Nanobody variants against a DUF4102 domain-containing protein

The target is a DUF4102 domain-containing protein from Gammaproteobacteria.

Target sequence: MPLTDTAVRQAKPEDKGYSLSDSAGLSLFVATNGTKAWHFRFKWQEQQPRISLGIYPDISLKDARTRRNQARTITFPDASDPVAEQVQLWD

Starting nanobody, numbered sequentially rather than by an antibody scheme: QVQLQESGGGLVQAGGSLRLSCAASGTSVIINGDGWYRQAPGKERELVASIDSDGGTNYADSVKGRFTISRDNAKNTVYLQMNSLKPEDTAVYYCAVFATGRSPSSPLKLYWGQGTQVTVSS

The two are predicted to dock like this:
């Protein structure tokens, strides 16, 4: 299920860091100290690298989704690069 | 704009070590993730290692246990420590960073270095 603003705001820190999934590679990581960080995972060949899209609440759910969408459109220098296809294939 | 400068490449015998550096400079940006990629002649560019802003790392299977990615946030520099080098590691190594401006509305962009040659002789 995609995240809501309420779910993001009300997520509480736990004994271990955990993630709440949105969609299309975006998730919210909730650290033990209460920091909420936006992560984007994508496939590159056999790997799933991850980048940070910012920290909630400075970066809202809407802003994170915009950055996720931007990340999904990034192409590498070789236009036939499978990364572009793999990014498109994420749900 | 972000400018990336790779260094540390060169010629090394198999079994040797090299440490690549990628220093980021330019206008004030927030680094959202770093990666080292490599490309041998006639082959596709492949991801070797990546590190996110939280310190989470990812490695290609072919380099696990031999390569270590790290970052010095104070210097805006990402490193790739390459140990137990093999001839098949020969390639041009590129650093790449995902970065945003400081504003929440700033777009995410991917920046590439010009590359540094690593040659491992047998």
């Amino acid at each position: 299920m995609p995240l809501t603003d309420t779910a993001v705001r009300q997520a509480k820190p736990e004994d271990k860091g955990y993630s709440l999934s949105d969609s299309a590679g975006l998730s919210l990581f909730v650290a033990t100290n209460g920091t909420k960080a936006w992560h984007f995972r994508f496939k590159w060949q056999e790997q799933q690298p991850r980048i940070s899209l910012g920290i909630y609440p400075d970066i809202s759910l809407k802003d994170a989704r915009t950055r996720r969408n931007q990340a999904r459109t990034i192409t590498f220098p070789d236009a036939s690069d499978p990364v572009a296809e793999q990014v498109q294939l994420w749900d | 704009q972000v400018q990336l400068q790779e260094s540390g490449g060169g010629l090394v015998q198999a079994g040797g070590s090299l440490r690549l550096s990628c220093a980021a400079s330019g206008t004030s940006v927030i680094i959202n993730g770093d990666g080292w990629y490599r490309q041998a002649p006639g082959k596709e560019r492949e991801l070797v290692a990546s590190i996110d802003s939280d310190g989470g790392t990812n490695y290609a299977d072919s380099v696990k246990g031999r390569f270590t990615i790290s970052r010095d946030n104070a210097k805006n520099t990402v490193y790739l420590q390459m140990n137990s080098l093999k001839p098949e590691d020969t390639a041009v190594y590129y650093c790449a960073v995902f970065a945003t401006g400081r504003s929440p509305s700033s777009p995410l962009k991917l920046y590439w270095g010009q590359g540094t040659q690593v040659t491992v002789s047998s």

All structures and binding outcomes here are computational predictions, not measurements.

Variant 1. The starting nanobody is the first template, the best design so far. Its Ser53 in CDR2 hydrogen-bonds to target Ser52, and its Leu110 in CDR3 rests on target Ile74 and Phe76. What do p.Ser53Tyr and p.Leu110Asp do together? Prediction: binding is weaker, and the complex cannot be placed reliably. A carboxylate probably suits that nonpolar patch poorly, though the bulky tyrosine could also be responsible.

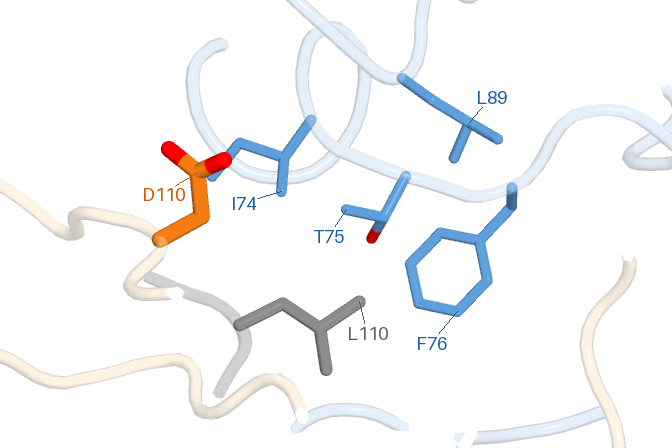
Position 110 (p.Leu110Asp) is shown near target Ile74 and Phe76, with the old side chain gray, the new one orange and target residues blue. In every panel, a dashed line is a polar contact in that particular model; the discussion ignores those that don't recur across predictions.

Variant 2. Binder Asp54 in CDR2 hydrogen-bonds to target His39. How does lengthening it with p.Asp54Glu affect the interaction? Prediction: binding is essentially unchanged, and the template stays. Glutamate keeps the hydrogen bond and also lies against His39, while binder Tyr37 loses contact with target Phe76. Either acid seems able to serve here.

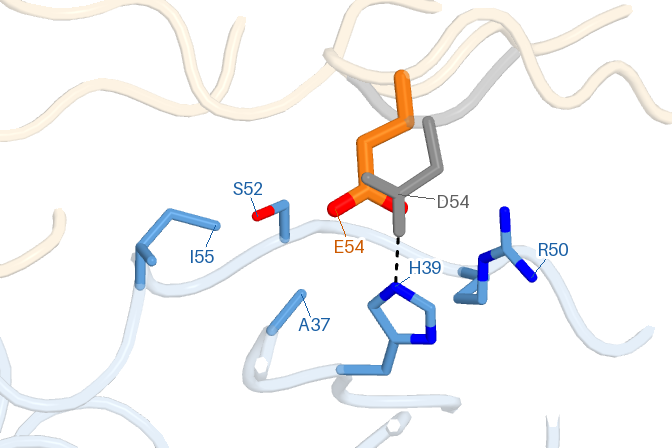
The p.Asp54Glu site is shown with target His39, Arg50 and Ser52.

Variant 3. Binder Tyr59 in CDR2 only grazes target Gln47. Leu108 in CDR3 sits on target Ala71 and makes a backbone hydrogen bond to target Gln70. What follows from p.Tyr59Phe and p.Leu108Ile? Prediction: the modelled interaction gets stronger, and this variant becomes the template. Phe59 remains marginal, while Ile108 keeps the bond and packs against target Arg67, Gln70 and Ala71. The pose shifts, bringing binder Phe98 onto target Thr75 and costing, among other contacts, the hydrogen bonds from binder Ser53 and Pro104. The branched isoleucine may fit the helix better, but neither substitution is tested alone.

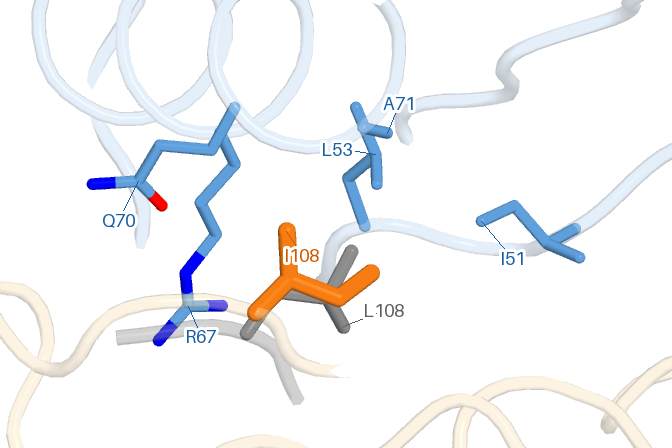
Here p.Leu108Ile appears beside target Arg67, Gln70 and Ala71.

Variant 4. Binder Asn32 in CDR1 hydrogen-bonds to the backbone of target Ser52, and Asp54 bonds to target His39. In CDR3, Pro104 touches target Ile59 and Tyr111 has no consistent partner. How do p.Asn32Asp, p.Asp54Gly, p.Pro104Glu and p.Tyr111His fare? Prediction: the variant ranks far worse, with no dependable pose. Aspartate lacks asparagine's hydrogen-bond donor and glycine has no side chain to reach His39, so two polar anchors may fail at once.

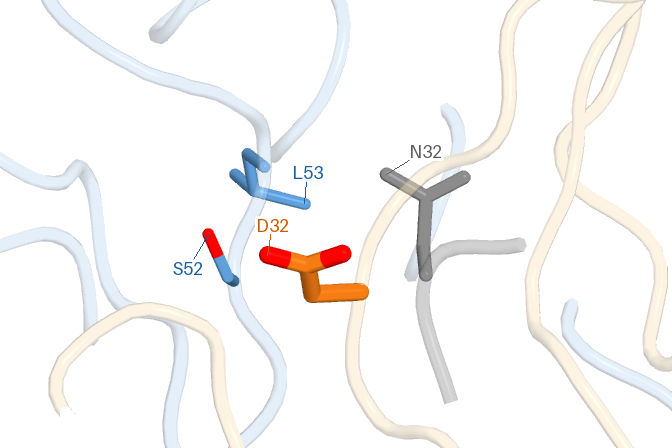
The view shows p.Asn32Asp next to target Ser52 and Leu53.

Variant 5. In CDR3, Pro104 lies against target Ile59 and Pro107 brushes target Gln70. What happens when p.Pro104Arg and p.Pro107Leu replace both prolines? Prediction: binding is much weaker. Arg104 still meets Ile59, Leu107 packs against Gln70, and binder Phe98 and Leu110 reach target Phe76. However, the framework residues Leu47 and Ala60 lose their backbone bonds to target Gln47, and Phe98 leaves target Thr75. Prolines restrict backbone motion, so removing them may unsettle the loop and the way the nanobody sits.

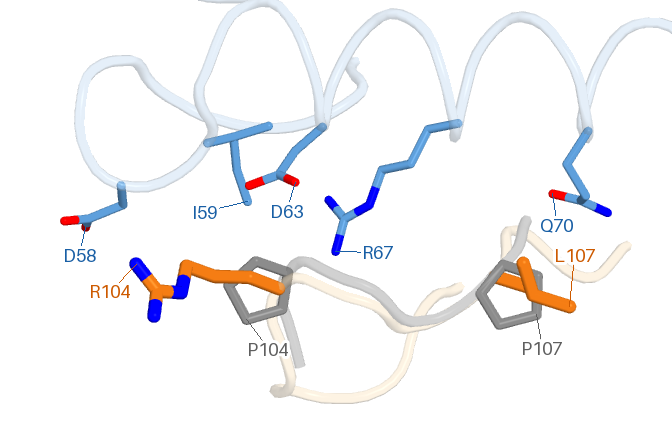
Both p.Pro104Arg and p.Pro107Leu are drawn with target Ile59, Arg67 and Gln70.

Variant 6. In CDR2, Asp52 forms a salt bridge with target Arg50, and Asn58 hydrogen-bonds to target Gln47. What is the effect of p.Asp52Asn with p.Asn58His? Prediction: binding is greatly reduced, and no trustworthy arrangement emerges. Asparagine keeps aspartate's shape without its charge, so a lost salt bridge is a likely cause, although histidine may also disturb the bond to Gln47.

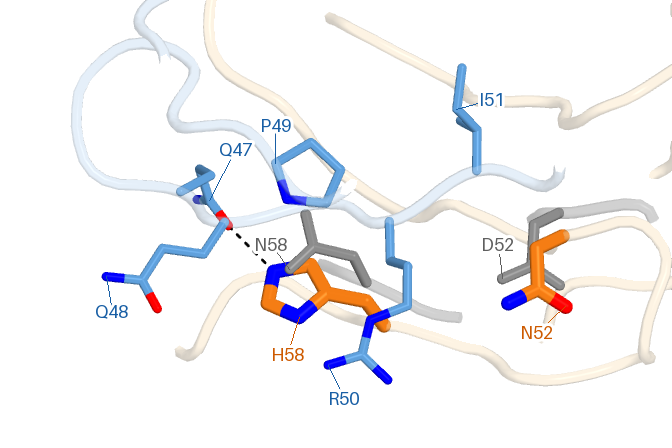
Target Gln47, Pro49 and Arg50 accompany p.Asn58His and p.Asp52Asn.

Variant 7. Binder Phe98 in CDR3 nestles among target Phe42, Ile51, Ile74 and Thr75, and Leu110 also touches Ile74. Binder Phe59 and Tyr111 make little contact. Where do p.Phe59Met, p.Phe98Tyr, p.Leu110Phe and p.Tyr111Phe leave the design? Prediction: it underperforms in silico. Tyr98 loses Thr75, Phe110 stays on Ile74, Met59 remains peripheral and Phe111 reaches target Gln86. Despite small gains elsewhere, a hydroxyl in the largely nonpolar pocket or a ring at 110 may be costly.

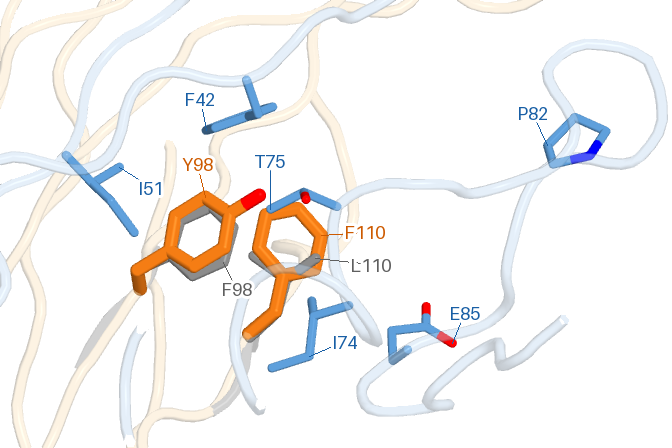
The substitutions p.Phe98Tyr and p.Leu110Phe are shown with target Phe42, Ile51, Ile74 and Thr75.

Variant 8. Binder Leu110 packs against target Ile74. What does a larger hydrophobic side chain, p.Leu110Trp, do on its own? Prediction: the modelled interaction gets much weaker, and the binding pose becomes uncertain. This single substitution shows that hydrophobicity is not enough at 110. The indole is probably too large for the space beside Ile74.

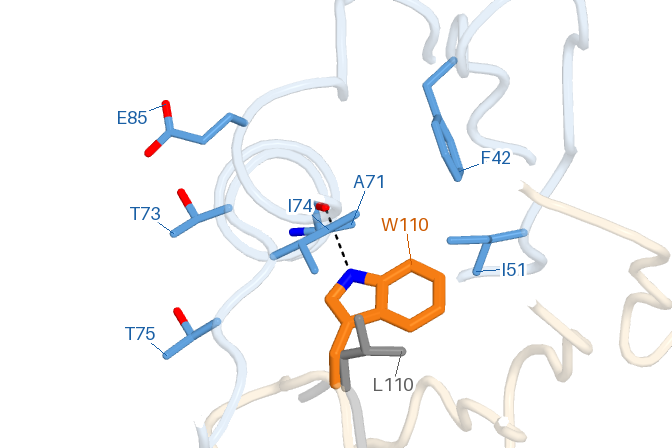
A close-up places p.Leu110Trp among target Phe42, Ile74 and Thr75.

Variant 9. Binder Asn32 and Asp54 bond to target Ser52 and His39, respectively. In CDR3, Thr100 leans on target Arg67 and Lys109 skims target Ile74. How do p.Asn32Met, p.Asp54Ser, p.Thr100Gln and p.Lys109Asn compare with the template? Prediction: they rank far worse and yield no reliable complex. Methionine cannot replace asparagine's side-chain hydrogen bonding, and serine is short and uncharged. As in variant 4, positions 32 and 54 change together, so their effects cannot be separated.

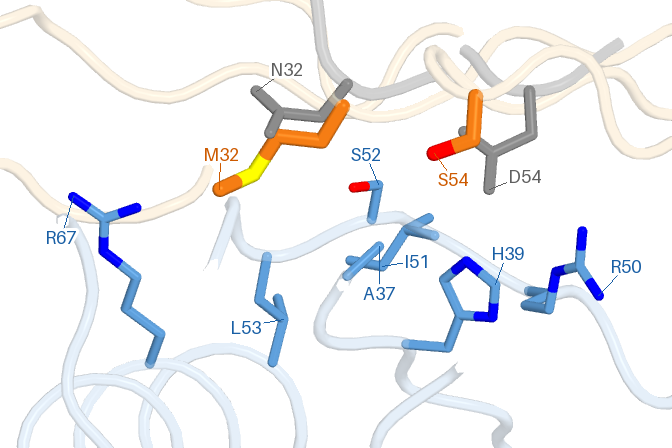
Target His39, Arg50 and Ser52 are drawn around p.Asn32Met and p.Asp54Ser.

Variant 10. Binder Asn58 hydrogen-bonds to target Gln47, while Lys109 has only slight contact with target Ile74. What comes of making both nonpolar with p.Asn58Leu and p.Lys109Val? Prediction: binding is reduced. The nanobody adopts a different pose, in which neither new residue has a lasting partner. The amide at 58 may help set the orientation, something leucine could not do by hydrogen bonding.

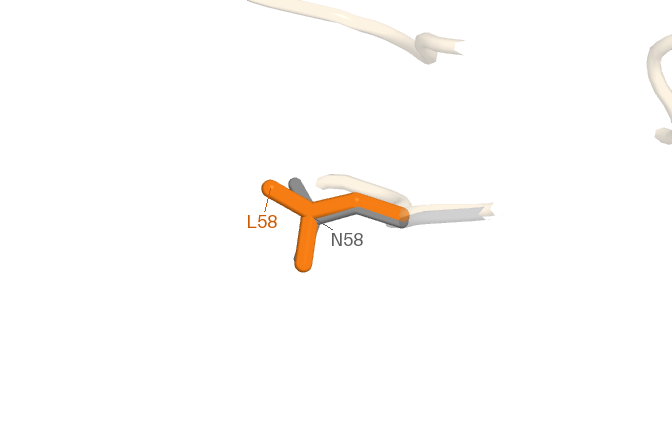
For p.Asn58Leu the old binder is overlaid on the new pose, with no target residue near enough to draw.

Variant 11. Along CDR3, Gly101 grazes target Arg67, Ser106 hydrogen-bonds to it, Pro104 touches target Ile59 and Leu110 touches target Ile74. What results from p.Gly101Arg, p.Pro104Leu, p.Ser106Asp and p.Leu110Arg? Prediction: the variant underperforms badly in silico, without a credible pose. Plausible causes include a positive charge near Arg67, another against nonpolar Ile74, and a loop reshaped by losing glycine and proline.

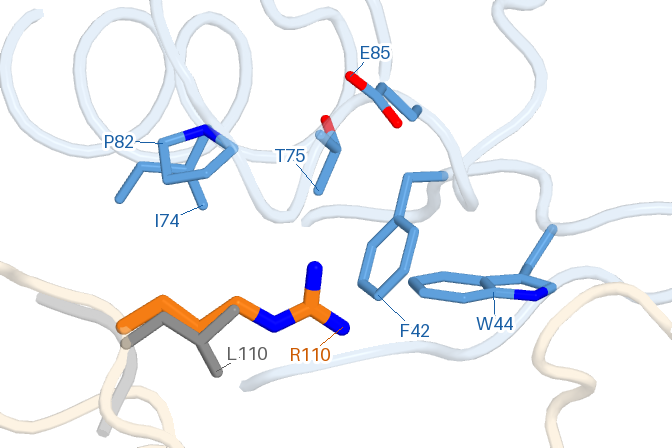
The close-up shows p.Leu110Arg with target Phe42, Trp44 and Ile74.

Variant 12. Binder Phe98 occupies the pocket by target Phe42 and Ile51, Pro104 meets target Ile59, and Phe59 and Tyr111 are peripheral. What do p.Phe59Ile, p.Phe98Tyr, p.Pro104Thr and p.Tyr111Asn bring? Prediction: binding is far weaker, and the complex is poorly defined. Tyrosine at 98 and replacement of Pro104 have both appeared in weaker variants already, which casts suspicion on them without isolating either.

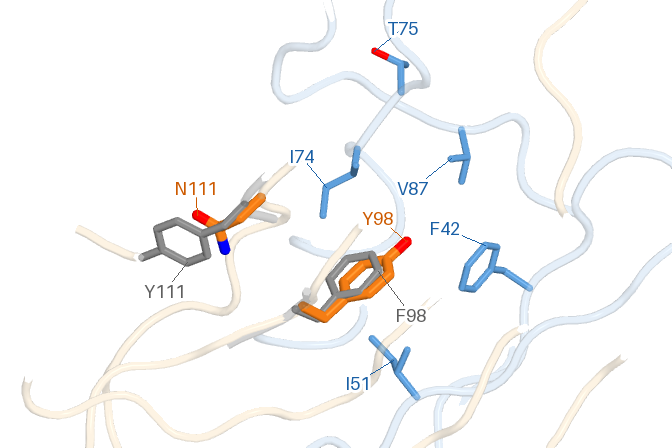
Here p.Phe98Tyr and p.Tyr111Asn appear with target Phe42, Ile51, Ile74 and Val87.

Variant 13. Binder Asp52 both packs against target Arg50 and pairs with its charge. Aromatic rings can also interact with arginine, so how does p.Asp52Tyr fare? Prediction: it ranks worse. Tyr52 packs against Arg50, but the salt bridge is gone and the pose shifts. Binder Asn32 loses its bonds to target Ser52, and binder Arg45 its bond to target Gln45. New packing on target Leu53 and Phe76 apparently fails to compensate, suggesting that the charge pair holds the nanobody in register.

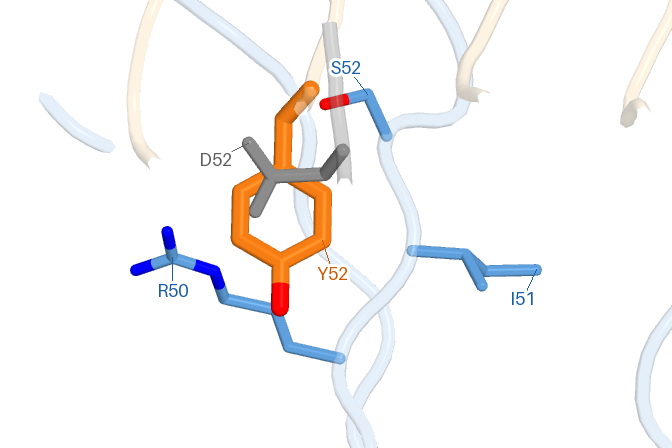
The p.Asp52Tyr site is drawn with target Arg50, Ile51 and Ser52.

Variant 14. Gly56 in CDR2 hardly reaches target Arg50. What happens when p.Gly56Leu gives it a side chain? Prediction: binding is improved, and Leu56 enters the template. The leucine packs against Arg50 with no other contacts changing. Arginine has a long hydrocarbon stem, and covering more of this residue probably explains the gain.

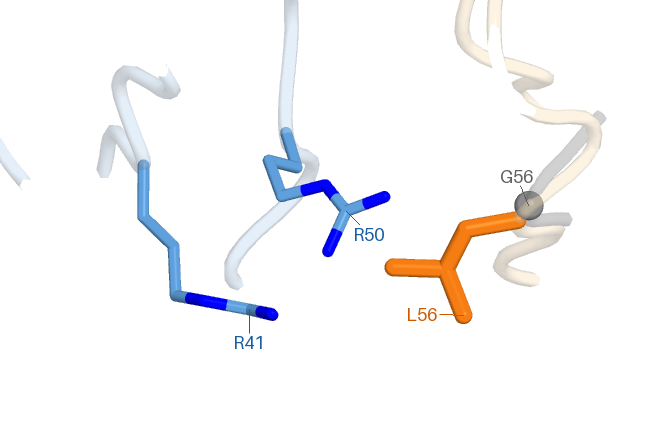
Target Arg41 and Arg50 are shown beside p.Gly56Leu.

Variant 15. Binder Asp54 now bonds to target His39 and forms a salt bridge with target Arg50, which Leu56 also touches. Binder Ile108 and Leu110 lie along the target helix from Arg67 to Ile74. What is the outcome of p.Asp54Ser, p.Leu56Trp, p.Ile108Trp and p.Leu110Glu? Prediction: the modelled interaction gets far weaker, and no pose is convincing. The lost salt bridge, the bulky indoles and an acid facing Ile74 could each contribute.

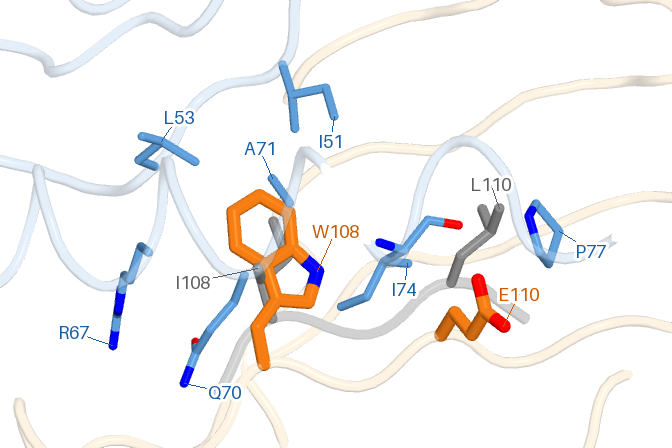
Both p.Ile108Trp and p.Leu110Glu are shown near target Arg67, Gln70, Ala71 and Ile74.

Variant 16. Binder Leu56 lies on target Arg50, and Phe98 contacts target Phe42, Ile51 and Thr75. In CDR3, Ser103 bonds through its backbone to target Arg67, and Lys109 skims target Ile74. How do p.Leu56Asn, p.Phe98Trp, p.Ser103Gly and p.Lys109Arg perform? Prediction: the variant outperforms the template in silico and replaces it. Trp98 keeps the pocket contacts and adds target Ala71 and Ile74. Asn56, Gly103 and Arg109 preserve their predecessors' contacts, while binder Pro104 leaves target Ile59. Fuller occupation of the pocket is the likeliest explanation, though the gain belongs to the whole set.

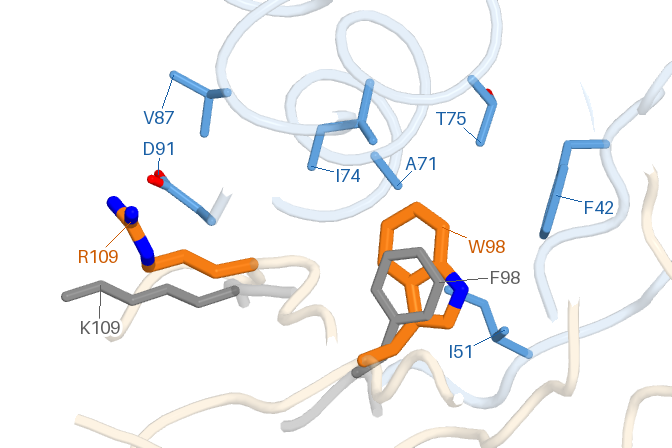
The view shows p.Phe98Trp and p.Lys109Arg with target Phe42, Ile51, Ala71, Ile74 and Thr75.

Variant 17. Binder Asn32 bonds to target Ser52. Asp52 pairs with target Arg50, Asn56 rests against the same arginine, and Arg109 brushes target Ile74. What follows from p.Asn32Ser, p.Asp52Arg, p.Asn56Glu and p.Arg109Tyr? Prediction: binding is sharply reduced, with no settled pose. Arginine at 52 would turn attraction to Arg50 into repulsion, and a new acid at 56 does not rescue the combination. Shortening Asn32 may add to the loss.

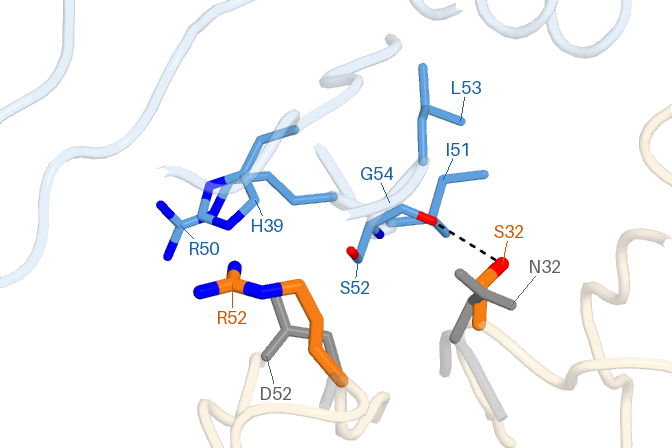
Target His39, Arg50 and Ser52 are drawn with p.Asp52Arg and p.Asn32Ser.

Variant 18. Binder Leu110 still rests on target Ile74. What does trimming it with p.Leu110Ala do? Prediction: binding is weaker. Ala110 also touches Ile74, so the contacts alone do not explain the drop. A methyl group probably buries less surface, and together with the tryptophan result this points to a preference for medium size.

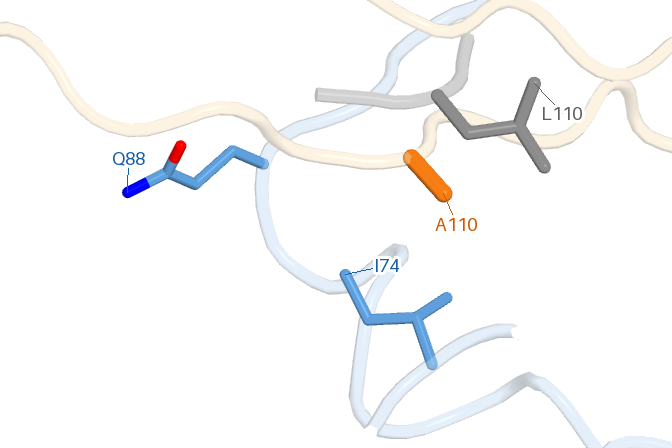
The p.Leu110Ala site appears with target Ile74 and Gln88.

Variant 19. Binder Asn56 touches target Arg50, Phe59 grazes target Gln47, Trp98 fills the nonpolar pocket and Ile108 lies across target Arg67, Gln70 and Ala71. What happens when p.Asn56Gly, p.Phe59Tyr, p.Trp98Phe and p.Ile108Leu restore the starting residues? Prediction: the variant ranks far worse. Gly56 scarcely meets Arg50, Phe98 lacks Ala71 and Thr75, and Leu108 packs only against Ala71, though its backbone bond survives. Tyr59 stays marginal, and binder Ser106 loses a hydrogen bond to Arg67. The lost packing probably matters collectively, since Gly103 and Arg109 do not sustain the gain without these residues.

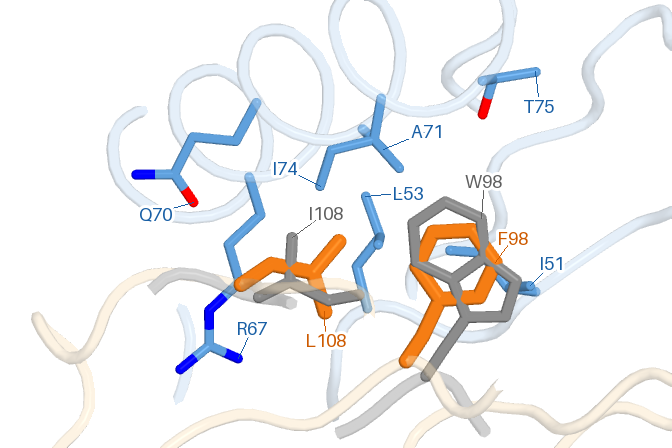
Here p.Ile108Leu and p.Trp98Phe are shown with target Ile51, Arg67, Gln70, Ala71 and Thr75.

The best design is variant 16, which carries p.Gly56Asn, p.Tyr59Phe, p.Phe98Trp, p.Ser103Gly, p.Leu108Ile and p.Lys109Arg relative to the start. Its predicted binding is far stronger than the starting nanobody's, and its modelled interface is moderately confident.

Final sequence: QVQLQESGGGLVQAGGSLRLSCAASGTSVIINGDGWYRQAPGKERELVASIDSDGNTNFADSVKGRFTISRDNAKNTVYLQMNSLKPEDTAVYYCAVWATGRGPSSPIRLYWGQGTQVTVSS

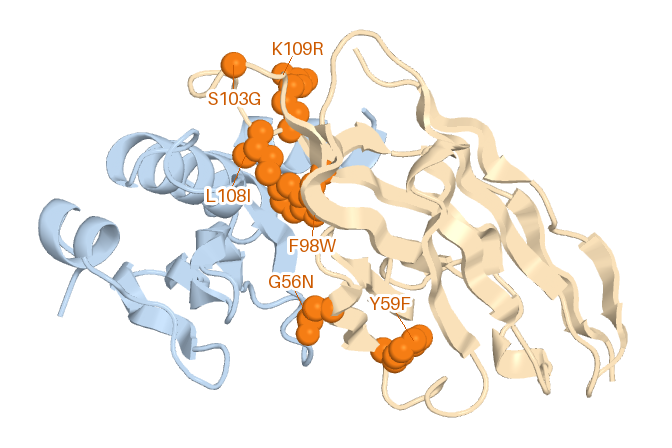
The whole final complex shows the target in pale blue and the binder in pale orange, with side chains that differ from the start as orange spheres.

Along the target strand bearing Arg50 and Ser52, the predictions favor a polar network: binder Asn32 and Ser53 bonding to Ser52, aspartate at 52 pairing with Arg50, and an acid at 54 reaching target His39. A side chain at binder position 56, leucine or asparagine, adds packing on Arg50. Nearby, binder Asn58 and the framework residues Tyr37, Arg45, Leu47 and Ala60 hold the target loop from Trp44 to Pro49.

On the helical side, the predictions favor fitted nonpolar side chains in CDR3: tryptophan at 98 in the pocket by target Phe42 and Ile51, isoleucine at 108 across target Arg67, Gln70 and Ala71, and leucine at 110 on target Ile74. Binder Gly103 and Ser106 supply hydrogen bonds to Arg67. The support for Trp98 and Ile108 comes only from combined substitutions.

Single substitutions argue against trading Asp52 for tyrosine and against making position 110 much larger or smaller. Less directly, the predictions disfavor charge at 110, tyrosine at 98, loss of the acid at 54, and replacement of binder Asn32, Asn58 or Pro104.